# A nanobody on the strand and C-terminal helix of a bacterial RNase P protein

## The surface under the binder

The surface covered here combines a greasy, aromatic strand with a helix rich in positive charge. It belongs to the ribonuclease P protein component from Bacteroidales, the protein partner of the RNA enzyme that trims the leader from precursor tRNAs. The binder is a nanobody of 122 residues, numbered sequentially along the chain shown.

Target sequence: MEVAERKFFPKSERLYLKKDIDRLFDNGQSFISYPLRIVYLSDTGNTLPASGISVLIGVPKKRIRRAVHRNRIKRMIREAFRLNKNDLSDRCKHNEKHLQIAFMYVCNEVKSYTDTEKAMKKALTIIYRKEKL

Starting nanobody: DVQLVESGGGSVQAGGSLRLSCAASGRGIVLLNRAWFRQAPGKEREFVVAIDTIDGSTSYADSVKGRFTISVDNAKDTVYLQMNSLKPEDTAVYYCAATDYAEPIESLFVYWGLGTQVTVSS

In silico complex, binder last:
């Protein structure tokens, strides 16, 4: 299998251009599904794919000091997203919408995968219902 | 940057009805849970009712069950409290509150209105 980063996030799903990231945090909508803070924006901007989901994952050093723990948290968030994204992603494509999502870790402890996936499922359901994509 | 503004307070005779509104304004924050609290003179603030704006589920204090009904208009970011069969003990300042947490834990209500007076005379 490919490297973990590439395997879970194809380039079309990565949010990496500074101006797209700035737009998300400047104009996006925010809520908390603990241990995640979510910022999302439905956007048809020129620099993004016409449809689908682009994702940014953040685990701040001030929250989780050890890099090995931060990397484990990032892997759990990516896997939870990968396993649960399909309904939202498919609707974005059908409706020719692009959705930007940042998942920001707001806990000072490493939560389990079960807790992470529960929070991810809730977050994606909230976005699905709020955006009426 | 989130503001909550209550309206609809006033005076009414016992047995009467009032409808409170709470409009939310500001951008960038999704208010997942909305609630009403009240504070009578000389008493601590108490919970009245909450609603999950996503699935519509509600939780009422026992003292108001069957008399009060919360509803939400998501298009206007406004919650309503219909208060029927009002009693003098319902006299209080009513505050709307909100949180951006998906779980409706009372300590997580961090956005508050300035309150609206409800007075019920016997």
């Amino acid at each position: 299998m490919e490297v973990a980063e590439r395997k879970f996030f194809p380039k079309s799903e990565r949010l990496y251009l500074k101006k797209d990231i700035d737009r998300l945090f400047d104009n996006g909508q925010s809520f908390i599904s603990y241990p995640l803070r979510i910022v999302y924006l439905s956007d048809t901007g020129n620099t993004l794919p016409a449809s689908g989901i682009s994702v940014l994952i953040g685990v701040p050093k001030k929250r989780i000091r050890r890099a090995v723990h931060r990397n484990r948290i990032k892997r759990m968030i990516r896997e939870a997203f990968r396993l649960n994204k399909n309904d939202l992603s498919d609707r974005c494509k059908h409706n020719e919408k692009h959705l930007q999502i940042a998942f920001m870790y707001v806990c000072n402890e490493v939560k389990s995968y079960t807790d992470t996936e529960k929070a991810m499922k809730k977050a994606l359901t909230i976005i699905y219902r709020k955006e009426k994509l | 940057d989130v503001q909550l503004v209550e309206s609809g307070g006033g005076s009414v005779q016992a047995g009467g009805s009032l409808r409170l509104s709470c409009a939310a304004s500001g951008r960038g924050i999704v208010l997942l849970n909305r609630a009403w609290f009240r504070q009578a003179p000389g008493k601590e603030r108490e919970f009245v009712v909450a609603i999950d704006t996503i699935d519509g589920s509600t939780s009422y204090a026992d003292s108001v069950k069957g008399r009060f009904t919360i509803s939400v208009d998501n298009a206007k970011d406004t919650v309503y409290l219909q208060m029927n069969s009002l009693k003098p003990e319902d006299t209080a300042v009513y505050y709307c509150a909100a949180t951006d947490y998906a779980e409706p834990i009372e300590s997580l209500f961090v956005y508050w209105g300035l309150g609206t007076q409800v007075t019920v005379s016997s």

On the target, the strand runs through Gln29, Ser30, Phe31, Ile32 and Ser33, and the helix offers Lys118, Lys122, Ile126, Arg129 and Lys130. In the starting design, all three binder loops reached this surface. In CDR1, the backbones of glycine 28 and valine 30 hydrogen-bonded to the backbone of target Ser30, while leucine 32 sat against Phe31 and Ile126. In CDR2, isoleucine 54 lay on the helix at Ile126, Arg129 and Lys130. In CDR3, aspartate 100 and alanine 102 made backbone hydrogen bonds with Ile32, and the acid of aspartate 100 also formed a salt bridge with target Arg37.

The structures and the binding effects described below all came from computation; nothing was measured. Each mutant is compared with the running best, the strongest predicted design up to that point.

## CDR1 and CDR3 along the strand

The first mutant carried two CDR1 mutations, arginine 27 to methionine and isoleucine 29 to phenylalanine. It was expected to be a far weaker binder, so the starting design remained the running best. Arginine 27 had made only light contact with target Asp26 and Asn27, and isoleucine 29 only light contact with Gln29 and Ser30. In the mutant, the model could not place the binder reliably. Losing a positive charge near Asp26 may have hurt, but the two mutations were made together and their effects cannot be separated.

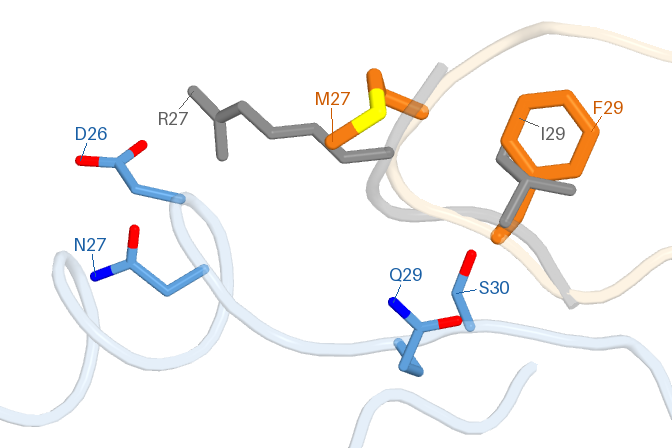
Close-up of arginine 27 to methionine and isoleucine 29 to phenylalanine, with the old side chains in gray, the new ones in orange and target residues Asp26, Asn27, Gln29 and Ser30 in blue. Each close-up shows one of several predicted models, with close polar atoms joined by dashes; the text goes by what most predictions agree on, which may be fewer bonds.

Next came isoleucine 105 to arginine, in CDR3. This mutant was computed to score above the starting design and became the new running best, so arginine 105 was carried forward. Neither the isoleucine nor the arginine held a lasting contact with the target, so the contacts do not explain the gain. A charged side chain may simply suit a position off the interface better than a greasy one.

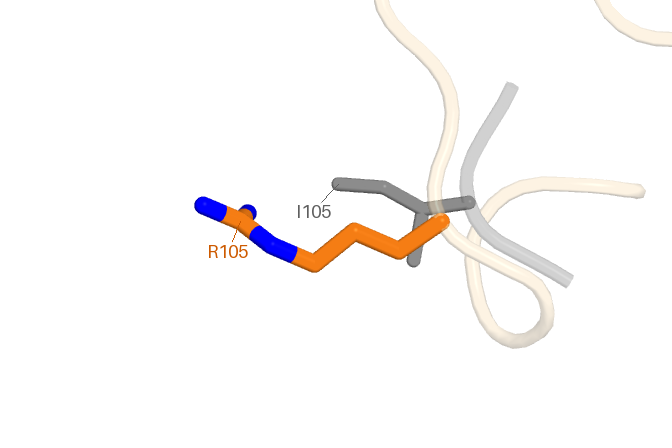
Close-up of isoleucine 105 to arginine, with no target residue close enough to be drawn.

Aspartate 100 of CDR3 was then changed, aspartate 100 to serine. The predicted effect was strongly negative, and aspartate was kept. In the running best, this residue held the strand through a backbone hydrogen bond with Ile32. With serine, the modelled complex lost its dependable arrangement. Serine is small and uncharged, so the loss of the acid near Arg37 is a plausible cause.

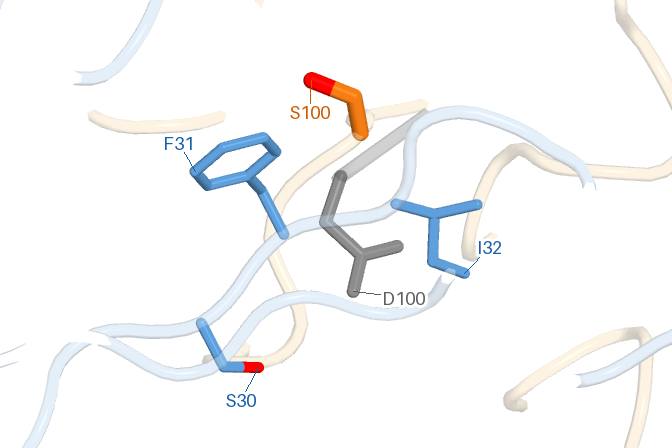
Close-up of aspartate 100 to serine, with target residues Ser30, Phe31 and Ile32.

The same position was tested with a rigid residue, aspartate 100 to proline. This mutant, too, was computed to be highly unfavorable, and the running best did not change. Again the backbone link to Ile32 could no longer be relied on, because no trustworthy placement emerged. Proline also lacks the negative charge, which fits the inference drawn from serine.

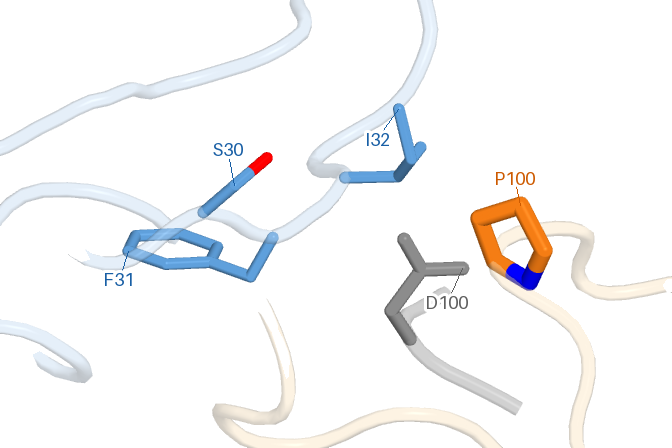
Close-up of aspartate 100 to proline, with target residues Ser30, Phe31 and Ile32.

Back in CDR1, the mutation was asparagine 33 to histidine. The mutant was expected to be a stronger binder than the running best and replaced it, so histidine 33 joined arginine 105. Residue 33 had no persistent contact with the target before or after the change. The improvement therefore has no visible explanation at the interface.

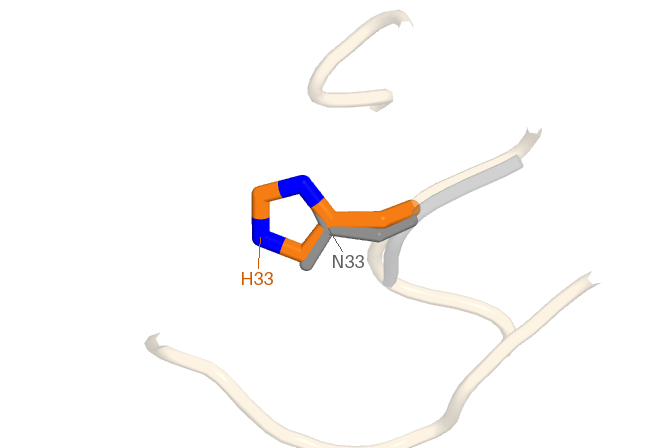
Close-up of asparagine 33 to histidine, with no target residue close enough to be drawn.

## Glutamate 103 and the lysines of the helix

Glutamate 103 lies in CDR3, facing the lysine-bearing part of the target helix. The mutation glutamate 103 to aspartate shortened the side chain but kept its charge. Its predicted effect was close to neutral, and glutamate stayed. Neither acid held a stable contact, although nearby tyrosine 101 of the binder lost its contact with target Tyr34. Retaining the negative charge may be why so little changed.

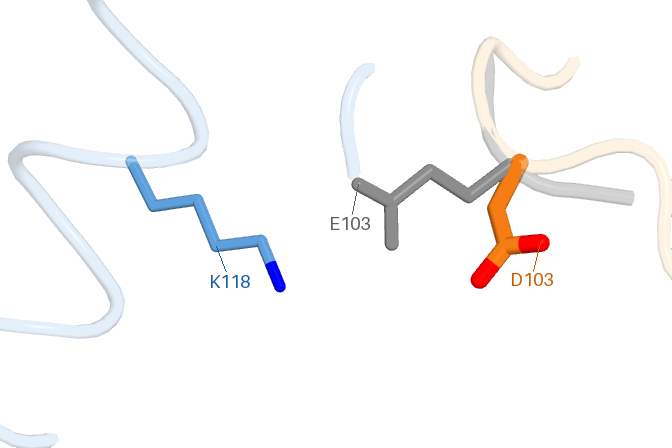
Close-up of glutamate 103 to aspartate, with target residue Lys118.

A larger change followed at the same position, glutamate 103 to tyrosine. This mutant scored far below the running best in the predictions and was not carried forward. The glutamate had shown no lasting contact to lose, yet with tyrosine the binder could not be positioned with any assurance. Tyrosine is bulky and lacks the acid's charge, a poor exchange beside lysines, though the contacts alone do not prove that reason.

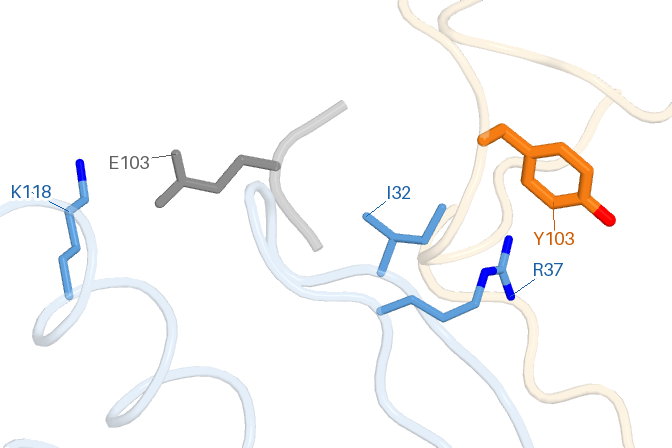
Close-up of glutamate 103 to tyrosine, laid onto the earlier design's pose, with target residues Ile32, Arg37 and Lys118.

Aspartate 103 then returned with a second CDR3 mutation, in a mutant combining glutamate 103 to aspartate and phenylalanine 109 to tyrosine. It was computed to be level with the running best, which was retained. Aspartate 103 now made a slight contact with Lys122, tyrosine 109 made none that lasted, and tyrosine 101 again lost Tyr34. Since aspartate 103 alone had also been neutral, adding tyrosine 109 seemed to bring little in this setting.

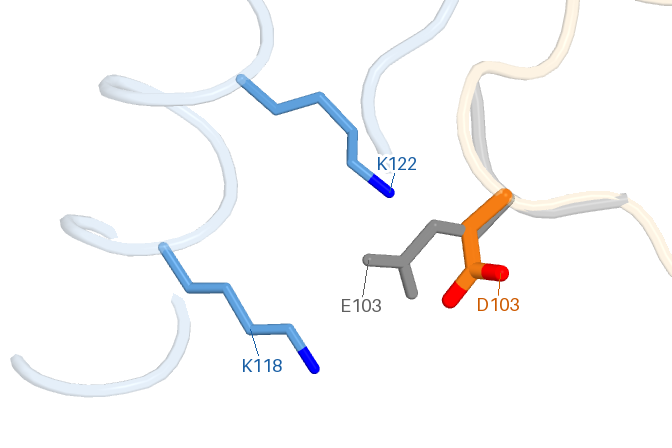
Close-up of glutamate 103 to aspartate in the double mutant, with target residues Lys118 and Lys122.

## Leucine 32, aspartate 100 and the greasy patch

Leucine 32 of CDR1 sits where the strand meets the helix, and here the mutation was leucine 32 to asparagine. The mutant was expected to be a much weaker binder, and leucine stayed. The leucine had rested firmly against Phe31 and Ile126. Asparagine kept only faint contact with Phe31, Ile32 and Ile126, and the whole binder shifted. A polar amide is probably a poor partner for such greasy neighbors.

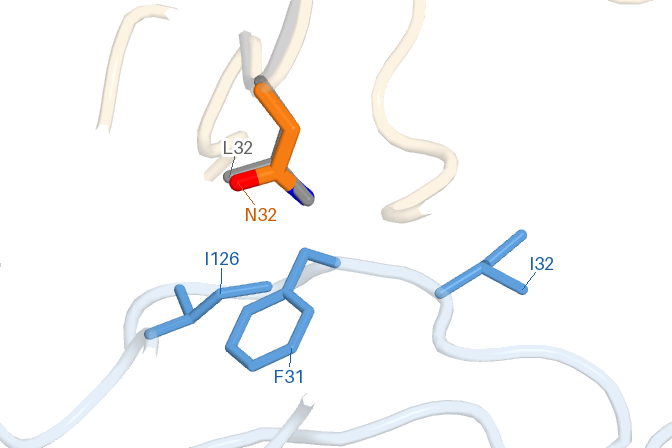
Close-up of leucine 32 to asparagine, with target residues Phe31, Ile32 and Ile126.

At position 100, the next mutation kept the acid but lengthened it, aspartate 100 to glutamate. No real change in binding was predicted, and aspartate remained in the running best. Aspartate had touched Phe31 and made the backbone hydrogen bond with Ile32. Glutamate kept that hydrogen bond, moved its side-chain contact to Ile32 and formed a salt bridge with Arg37. The shared negative charge may explain why this swap was tolerated when serine and proline were not.

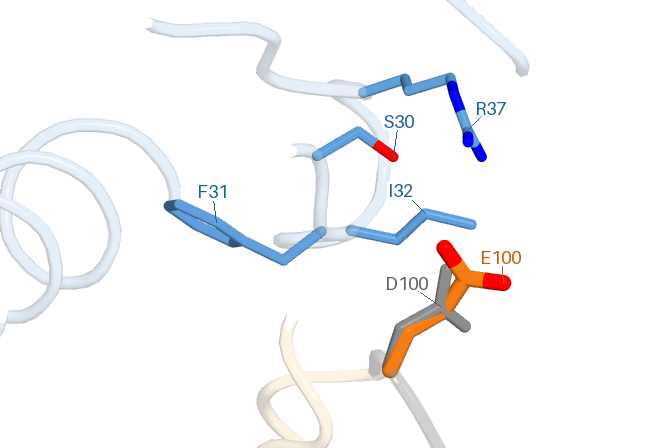
Close-up of aspartate 100 to glutamate, with target residues Ser30, Phe31, Ile32 and Arg37.

Leucine 32 was next given a long, charged side chain, leucine 32 to arginine. The predicted effect was negative, and by a wide margin, so leucine was retained. Its contacts with Phe31 and Ile126 had no dependable replacement, as the mutant complex was not modelled with confidence. A positive charge on a greasy patch beside a basic helix is a likely mismatch.

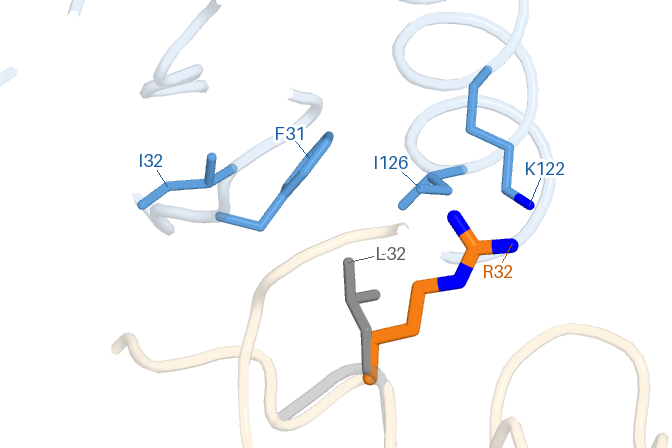
Close-up of leucine 32 to arginine, laid onto the earlier design's pose, with target residues Phe31, Ile32, Lys122 and Ile126.

## Isoleucine 54 of CDR2 over the helix

In CDR2, the mutation was isoleucine 54 to valine. The mutant was predicted to bind about as well as the running best, which stayed in place. Isoleucine had covered Ile126, Arg129 and Lys130; the shorter valine kept the first two. Lys130 instead received a hydrogen bond from the neighboring threonine 53 of the binder. Valine is still greasy, which may be enough for Ile126.

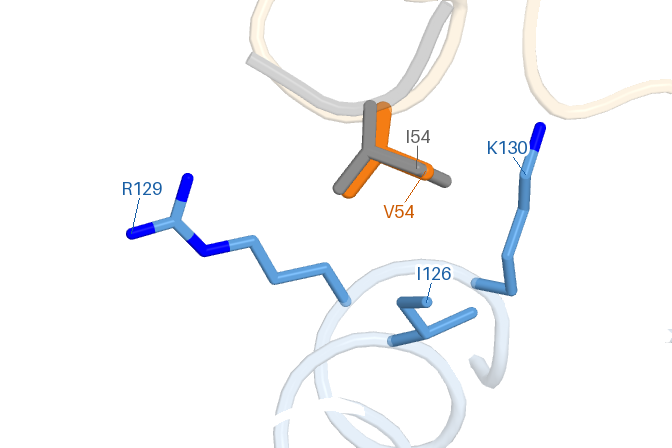
Close-up of isoleucine 54 to valine, with target residues Ile126, Arg129 and Lys130.

The same residue was then made acidic, isoleucine 54 to aspartate. This mutant was expected to be a weaker binder, and isoleucine was kept. Aspartate still touched Ile126 and Arg129 and gained a salt bridge with Arg129, while threonine 53 again bonded to Lys130. The new charge pair apparently did not repay the loss of a greasy side chain over Ile126.

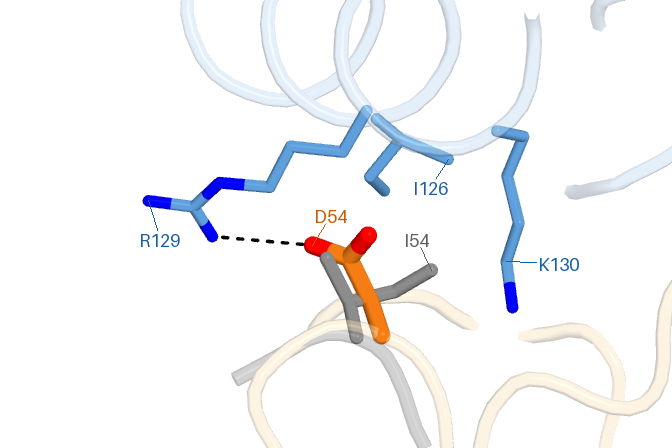
Close-up of isoleucine 54 to aspartate, with target residues Ile126, Arg129 and Lys130.

## The end of CDR3 and the CDR1 leucine

Two neighbors late in CDR3 changed together, leucine 108 to aspartate and phenylalanine 109 to tyrosine. The pair was computed to be favorable, and both mutations entered the new running best. Neither position held a lasting target contact before or after, and tyrosine 101 lost its contact with Tyr34, so the interface does not account for the gain. Tyrosine 109 had added little alongside aspartate 103, which hints at aspartate 108, but that mutation was never tested alone.

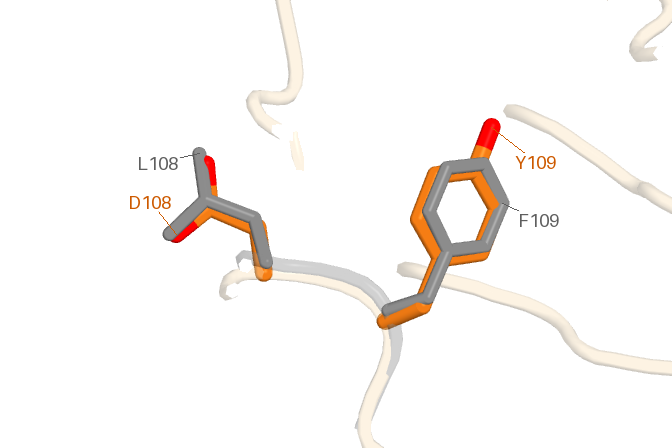
Close-up of leucine 108 to aspartate and phenylalanine 109 to tyrosine, with no target residue close enough to be drawn.

Leucine 32 was also exchanged for a larger greasy residue, leucine 32 to phenylalanine. The mutant scored far below the running best in the predictions, and leucine remained. The contacts with Phe31 and Ile126 could not be traced in the mutant, whose placement was unreliable. Phenylalanine is as greasy as the site seems to require, so its extra bulk is the likelier problem.

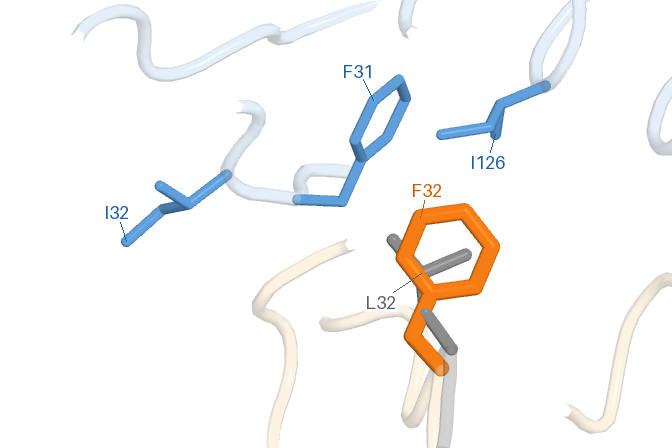
Close-up of leucine 32 to phenylalanine, with target residues Phe31, Ile32 and Ile126.

## The finished interface

The best design overall was therefore the one carrying histidine 33, arginine 105, aspartate 108 and tyrosine 109. It was predicted to be a far stronger binder than the starting design.

Final nanobody: DVQLVESGGGSVQAGGSLRLSCAASGRGIVLLHRAWFRQAPGKEREFVVAIDTIDGSTSYADSVKGRFTISVDNAKDTVYLQMNSLKPEDTAVYYCAATDYAEPRESDYVYWGLGTQVTVSS

Its modelled interface kept the backbone hydrogen bonds to Ser30 and Ile32, and leucine 32 and isoleucine 54 held their places. It also showed salt bridges from aspartate 52 to Lys122 and from glutamate 103 to Lys118. Neither acid was new, and no single mutation can be credited with these pairings.

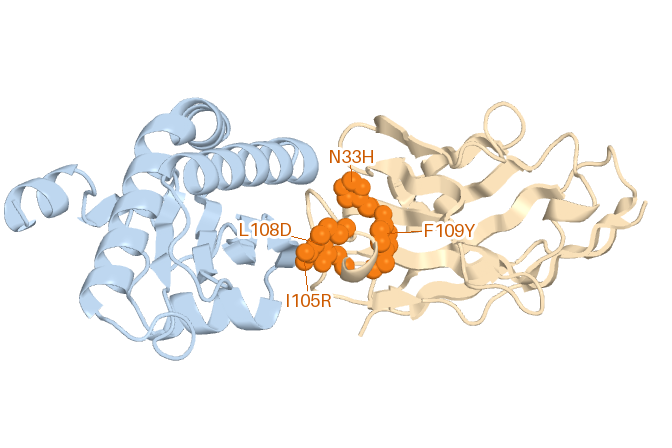
The whole final complex, with the target in pale blue, the binder in pale orange and the side chains that differ from the starting design as orange spheres.

## What this target wants from a binder

The predictions favor a binder that lines its backbone along the target strand at Ser30 and Ile32 and sets greasy side chains against Phe31 and Ile126. Position 32 is the most demanding: leucine is favored, while asparagine, arginine and phenylalanine were all predicted to be far weaker. Position 54 favors isoleucine or valine over aspartate, even though aspartate can pair with Arg129.

Around the basic residues, the predictions favor acids in CDR3. Aspartate or glutamate suits position 100, where serine and proline are best avoided, and either acid suits position 103, where tyrosine is not favored.

Away from direct contact, arginine 105 and histidine 33 were each predicted to help, for reasons the contacts do not reveal. Aspartate 108 and tyrosine 109 are favored as a pair, with their separate shares unsettled. The paired change at positions 27 and 29 is best avoided, though which half does the harm is unknown.